Client: The target is the glycerol-3-phosphate responsive antiterminator from Planctomycetia: MKTGRQGRSLAVKQRRTRIAMDDCLVKKIIPYVEGGVGDSADLLAKASMVFLQAGELADIPETLEPFQRPPLAKVAVMLHLDLIHGLARDEAALRYIAELDRIDGIITVHQHLVSAARRHGLLTVVRLFIQDTRAVGRGIGVIEKSMPDAIEMLPSVAAIEVADRFQQLHIPRIAGGLIYNLNAIQRVLDSGCRAASTSNRELWGFNDR

The starting binder is this minibinder: GLSEAERIKKILEKLIEAFDLLDEINEVVEDEELKKQYDDQMTVASRIMMAYLRGDYSEELLKEAEELVESAKKLKAKV

Co-folded model of the target and the binder:
Amino acid sequence: MKTGRQGRSLAVKQRRTRIAMDDCLVKKIIPYVEGGVGDSADLLAKASMVFLQAGELADIPETLEPFQRPPLAKVAVMLHLDLIHGLARDEAALRYIAELDRIDGIITVHQHLVSAARRHGLLTVVRLFIQDTRAVGRGIGVIEKSMPDAIEMLPSVAAIEVADRFQQLHIPRIAGGLIYNLNAIQRVLDSGCRAASTSNRELWGFNDR
Amino acid sequence: GLSEAERIKKILEKLIEAFDLLDEINEVVEDEELKKQYDDQMTVASRIMMAYLRGDYSEELLKEAEELVESAKKLKAKV
């Protein structure tokens, strides 16, 4: 969207149109990209969304560069916020991420960042570790308190096992971790999750099915 | 030292303990500096859990999990 002029001629920065979470979830396999795109651009282009990890603050522009142009320009990018060295977990960092104008949203375990991220036009995925029965109640509380755009539940087998506890919450569920083959992805989808996330490059090519 | 099977179980037990402590802290923490310490510990917990889910069962990961529990206990005493 372009903004108008206010007296002097300035180059108008064209901001990326905000994408809805439902559009990010049209493909059922979400690549979790660590260590850059490499030679995987054609595989990643088959996805509607990727989860992206950068090592440190200075790496973010370089990590984003393949996503600025074909074939990845239209793929939604969710930056995993929590593990980036040198990036604070506060509203100033979220503003910086938003102003890069390529990152469609964030993934974080820090549900208190959801409202700030939304104020800056970023989609939110809250990551939930389901390690025992108490974690289920905690996860429901996180959803009710922060209302993220989606949740990612780990490991995938736990997400499947507890699916009945989350079905009524009306927030898209993504499952990740311990996904080794297409059968595991199918079980995730059969449980009612909207997508499966995986760093397994061998599975990224199956979004065309 | 512990066998690999014993280490696998111990790392998960420490992670569960750490998450439980952090949940208790989050229920009551109000001080902004202590909230930052909570956030930092949650980030460490997330990293250790991700490594564990990817098959890291090393003595180093166990030590990190144990240190996290001790850090969480110290933080809980301050809230």

Consultant: All structures and effects on binding described here come from prediction, not from laboratory measurement.

Client: Does p.Phe19Leu weaken binding?

Consultant: No, predicted binding looks unaffected. Leucine in the binder's first helix rests against target Phe129 and Gln131 as phenylalanine does, so the ring seems dispensable. The parent sequence, the best so far, keeps Phe19.

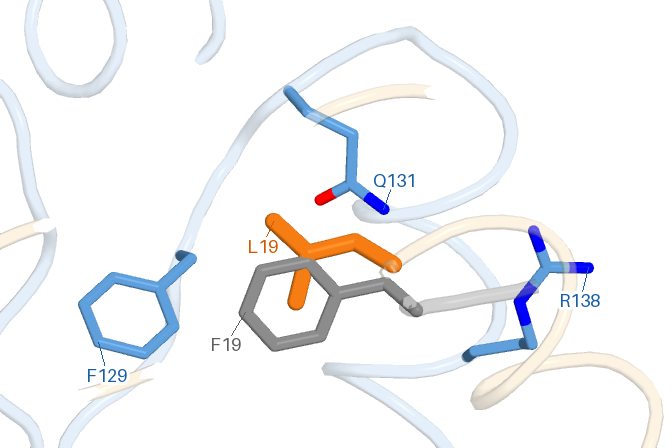
Position 19 in p.Phe19Leu with target Phe129, Gln131 and Arg138, the old side chain gray, the new orange and the target's residues blue. Throughout, dashed lines are the polar contacts of just the one model drawn; the text follows the consensus of the predictions, so the two can differ.

Client: Does p.Asp39Glu+p.Thr43Asp, in the second helix, reduce affinity?

Consultant: No, predicted affinity increases. The longer Glu39 keeps the hydrogen bond to target His112 and reaches Arg89 for a salt bridge. Asp43 turns threonine's hydrogen bond with that arginine into a salt bridge and still bonds to target His110. Extra acid around Arg89 probably outweighs repulsion from target Asp82, though neither substitution earns separate credit. This becomes the parent sequence.

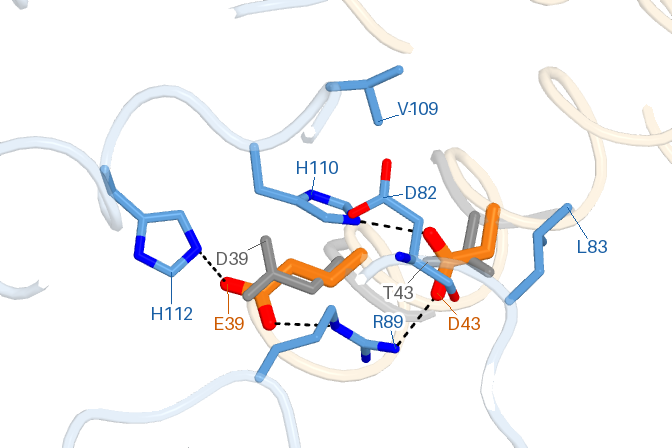
The p.Asp39Glu+p.Thr43Asp pair with target Asp82, Arg89, His110 and His112.

Client: How would a binder carrying p.Glu39Arg fare?

Consultant: Likely worse than the parent sequence. Arginine still lies against target His110 and His112, but loses the His112 hydrogen bond and the bridge to Arg89, whose charge presumably repels it.

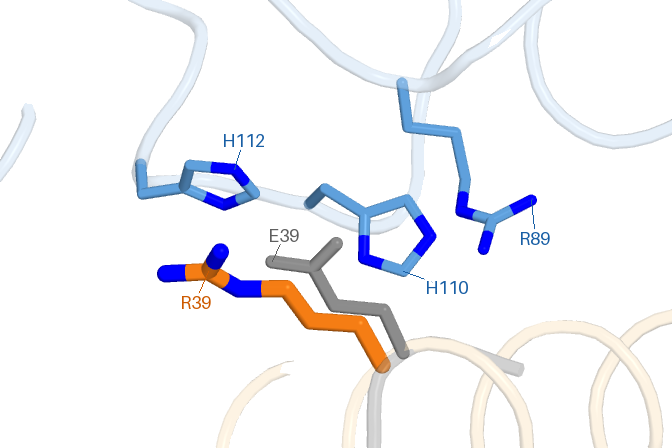
Close-up of p.Glu39Arg with target Arg89, His110 and His112.

Client: Is the interaction likely to be reinforced by p.Asp43Arg?

Consultant: No, it is likely to be severely undermined. Aspartate pairs with target Arg89 and His110, whereas this mutant has no reliable predicted placement on the target. A bulky cation beside Arg89 is a plausible cause.

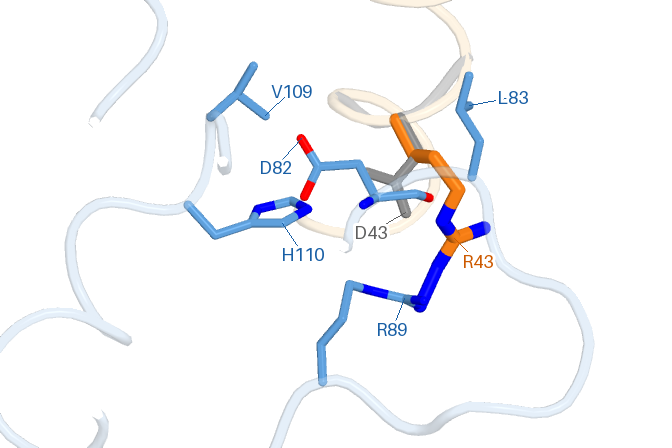
The p.Asp43Arg site with target Asp82, Arg89 and His110.

Client: Does p.Glu39Ala+p.Asp40Val+p.Arg47Ser weaken binding?

Consultant: Yes, greatly, in the prediction. Ala39 only grazes target His110 and Val40 finds no lasting partner, so both positions lose their bridges to target Arg89. Position 47 just brushes target Leu83 either way. I suspect the missing acids, though the substitutions come together.

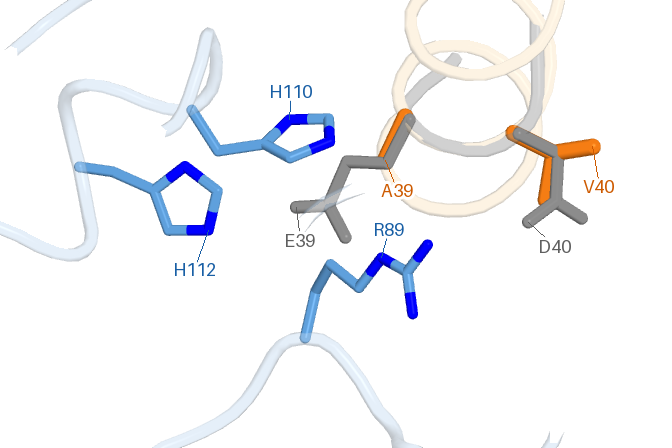
The p.Glu39Ala and p.Asp40Val substitutions with target Arg89, His110 and His112.

Client: Does p.Asp40Glu reduce affinity?

Consultant: Yes, predicted affinity decreases. The charge is the same, but glutamate hardly meets target Arg89, where aspartate forms a salt bridge. Length apparently matters too.

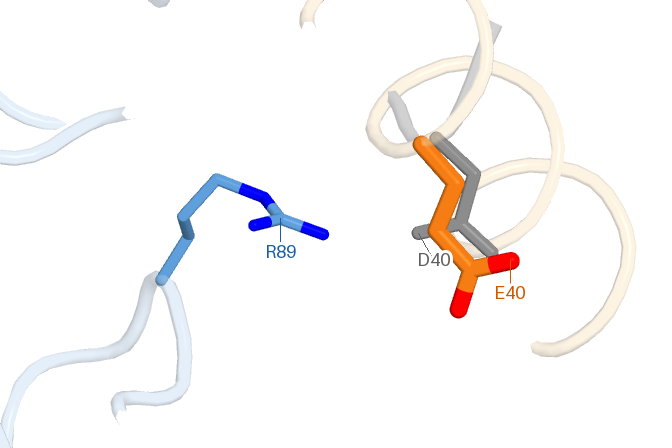
Close-up of p.Asp40Glu with target Arg89.

Client: How would p.Ile16Leu compare with the parent sequence?

Consultant: Likely worse. Both isomers lean on target Gln131, but binder Asp20 loses its packing against target Arg134 and its bridge to Arg138. The altered branching may shift the first helix; the contact at 16 itself explains nothing.

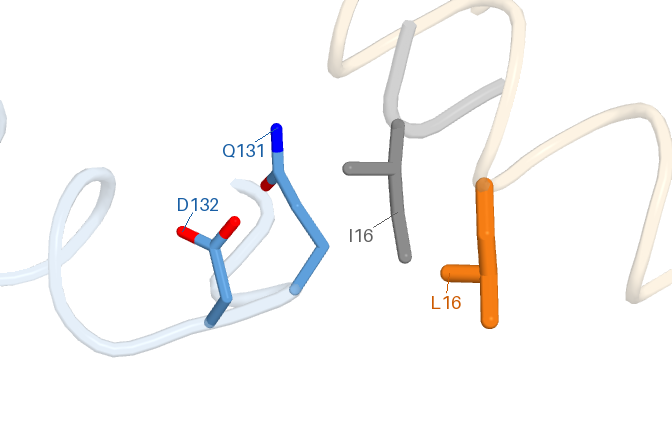
The p.Ile16Leu site with target Gln131 and Asp132.

Client: Is p.Glu39Asp+p.Asp43Arg likely to reinforce the interaction?

Consultant: No, it probably undermines it badly. No dependable complex emerges to compare with the parent's bridges to target Arg89. Arg43 does the same alone, so this says little about Asp39.

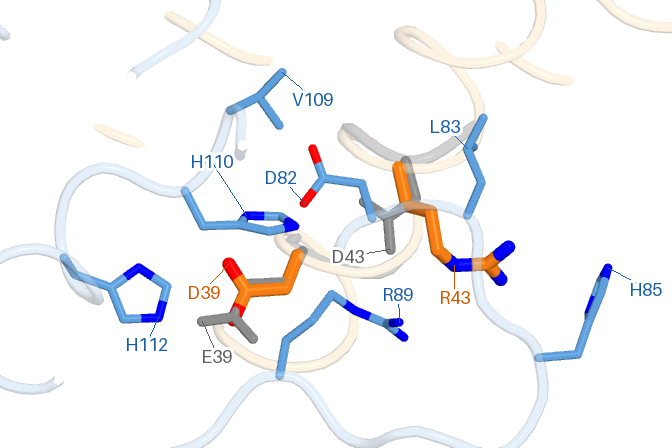
The p.Glu39Asp+p.Asp43Arg pair with target Asp82, Arg89, His110 and His112.

Client: Does p.Lys36Asp+p.Arg54Lys weaken binding?

Consultant: No, computed binding looks unaffected. Lys54 preserves the salt bridge to target Glu34. Asp36 bridges to target Arg89, which lysine only skims, but binder Glu39 loses its own bridge there, so this may be an even exchange. The parent sequence stays.

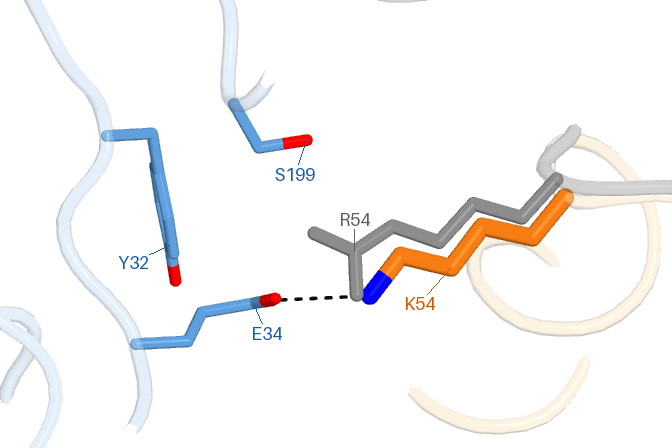
The p.Arg54Lys substitution with target Tyr32, Glu34 and Ser199.

Client: Does p.Ser46Tyr reduce affinity?

Consultant: Yes, the modelled affinity falls. Serine touches target Phe129; tyrosine also reaches Val109 and Arg127 and hydrogen-bonds to the target's backbone. However, binder Asp20 loses contact with target Arg134 and Arg138, and binder Met50 leaves Phe129. The ring may nudge its neighbors out of place.

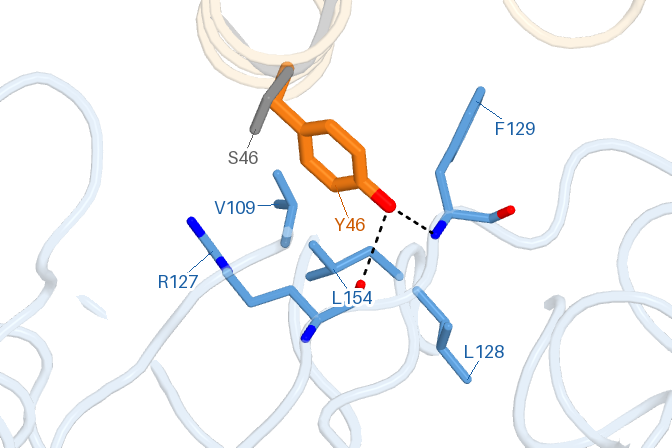
Close-up of p.Ser46Tyr with target Val109, Arg127 and Phe129.

Client: How would the binder fare with p.Ile16Phe+p.Ser46Gln+p.Leu53Asp?

Consultant: Likely better than the parent sequence. Phe16 adds target Pro155 to its Gln131 contact. Gln46 stays against target Phe129 while hydrogen-bonding to His80, Asp82 and Arg127, a polar cluster suited to an amide that both donates and accepts. Asp53 trades leucine's hydrophobic contacts for one with target Gly177 and a hydrogen bond to the Leu178 backbone. Binder Glu24 also gains a bridge to target Arg134. The credit cannot be divided, and all three substitutions carry forward.

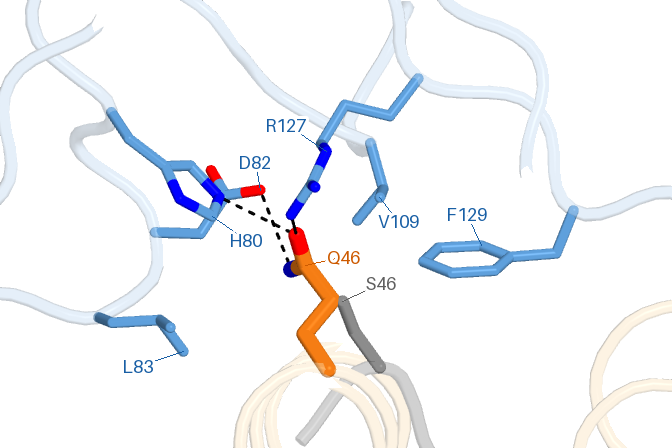
The p.Ser46Gln substitution with target His80, Asp82, Arg127 and Phe129.

Client: Is the interaction likely to be reinforced by p.Met42Phe?

Consultant: No, likely undermined. The ring keeps methionine's contact with target Val109 and adds Phe129, so the contacts don't explain the decline. A flexible chain may simply fit better.

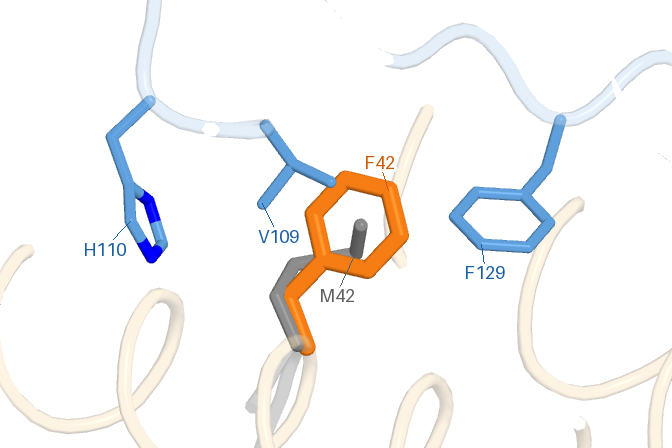
The p.Met42Phe site with target Val109, His110 and Phe129.

Client: Does p.Met49Phe weaken binding?

Consultant: No, it is predicted to strengthen it. Methionine touches target Phe129 and Leu178; phenylalanine spreads across Phe129, Leu154, Pro155 and Gly177, while binder Asp53 settles against Leu178. A flat ring seems to suit this largely nonpolar patch. This mutant is the new parent sequence.

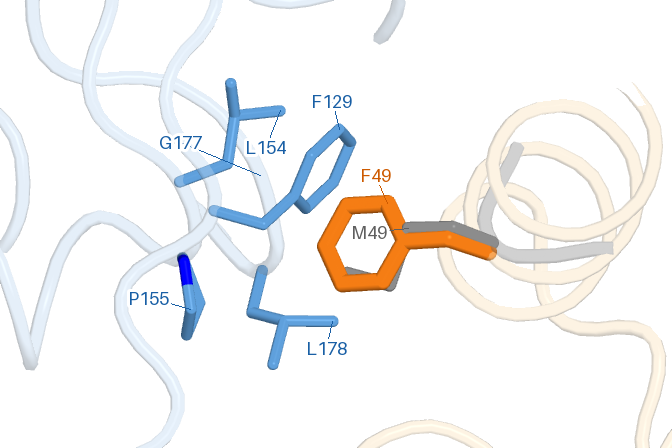
Close-up of p.Met49Phe with target Phe129, Leu154, Pro155 and Gly177.

Client: Does p.Asp20Lys+p.Asp43Thr+p.Met50Phe reduce affinity?

Consultant: No, predicted affinity seems steady. Lys20 gives up the bridges to target Arg134 and Arg138 but removes a like charge near Asp132. Thr43 similarly loses target Arg89 and His110, but replaces repulsion from Asp82 with a bond to its backbone. Phe50 keeps target Tyr32 and swaps Leu83 for Glu34. Gains and losses may cancel, and the parent sequence stands.

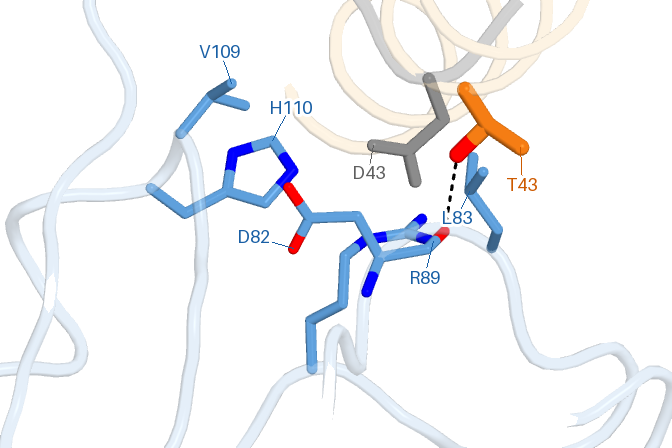
The p.Asp43Thr substitution with target Asp82, Arg89 and His110.

Client: How would p.Asp40Arg+p.Gln46Asn+p.Arg54Glu fare?

Consultant: Likely worse than the parent sequence. Arg40 loses the bridge to target Arg89, as does binder Glu39, and Glu54 faces target Glu34 with a like charge instead of a salt bridge. The shorter Asn46 keeps its hydrogen bonds but no longer reaches target Val109. The charge reversals are plausible causes, though none is isolated.

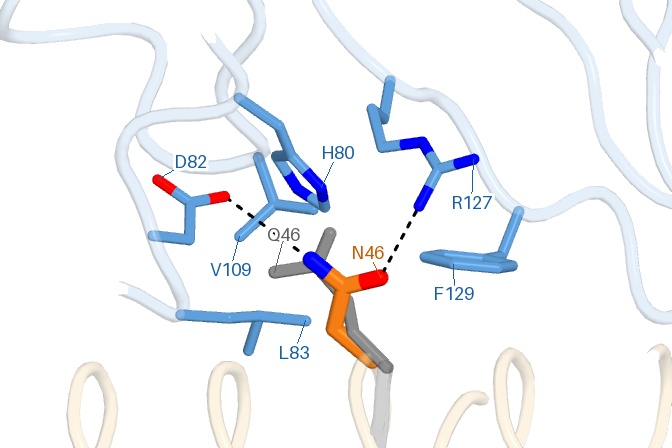
The p.Gln46Asn substitution with target His80, Asp82, Val109 and Arg127.

Client: Is p.Arg54Lys alone likely to reinforce the interaction?

Consultant: No, it likely leaves it as is. Lysine lies against target Glu34 and bridges to it just as arginine does, suggesting either cation serves. The parent sequence retains Arg54.

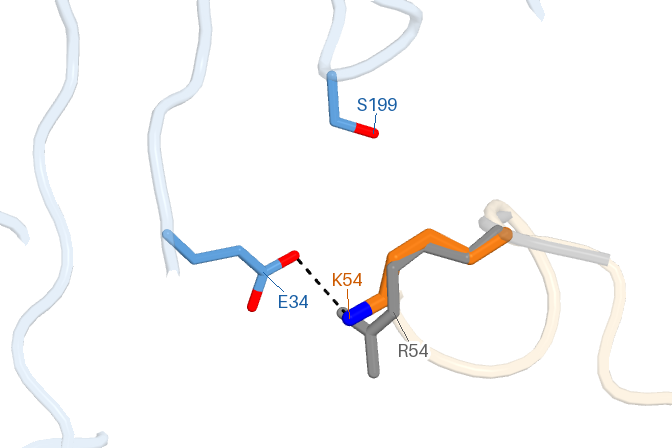
Close-up of p.Arg54Lys with target Glu34 and Ser199.

Client: Which design is best overall?

Consultant: The one carrying p.Ile16Phe+p.Asp39Glu+p.Thr43Asp+p.Ser46Gln+p.Met49Phe+p.Leu53Asp, with a confidently modelled interface and far better predicted binding than the start: GLSEAERIKKILEKLFEAFDLLDEINEVVEDEELKKQYEDQMDVAQRIFMAYDRGDYSEELLKEAEELVESAKKLKAKV

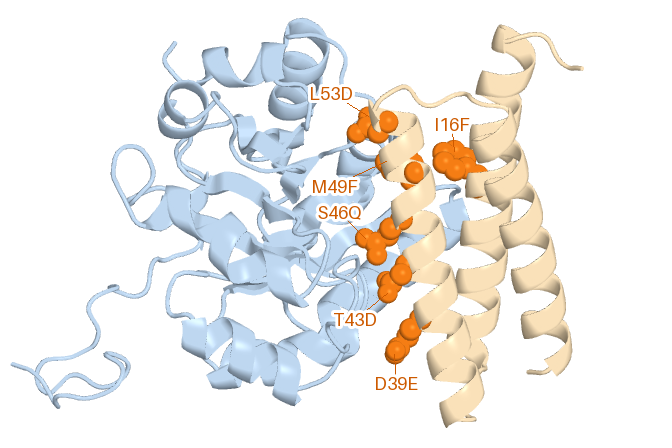
The whole final complex, target pale blue and binder pale orange, with side chains that differ from the start as orange spheres.

Client: What does this target want from a binder?

Consultant: The predictions favor acids around target Arg89: glutamate at binder position 39 and aspartate at 40 and 43, although threonine at 43 is tolerated alongside other changes. They favor phenylalanine at 49 over the target's Phe129 patch, methionine at 42, phenylalanine or leucine at 19, and a cation at 54 opposite target Glu34. Binder Phe16, Gln46 and Asp53 are favored as a set, with the glutamine reaching into the target's polar cluster. Acids at 20, 23, 24 and 27 meet target Arg134 and Arg138, though Asp20 appears replaceable in combination.

They disfavor arginine at 39 and especially 43, stripping the acids from 39 and 40, glutamate at 40, leucine at 16, phenylalanine at 42 and tyrosine at 46. Those last two show that touching more of the target need not improve predicted binding.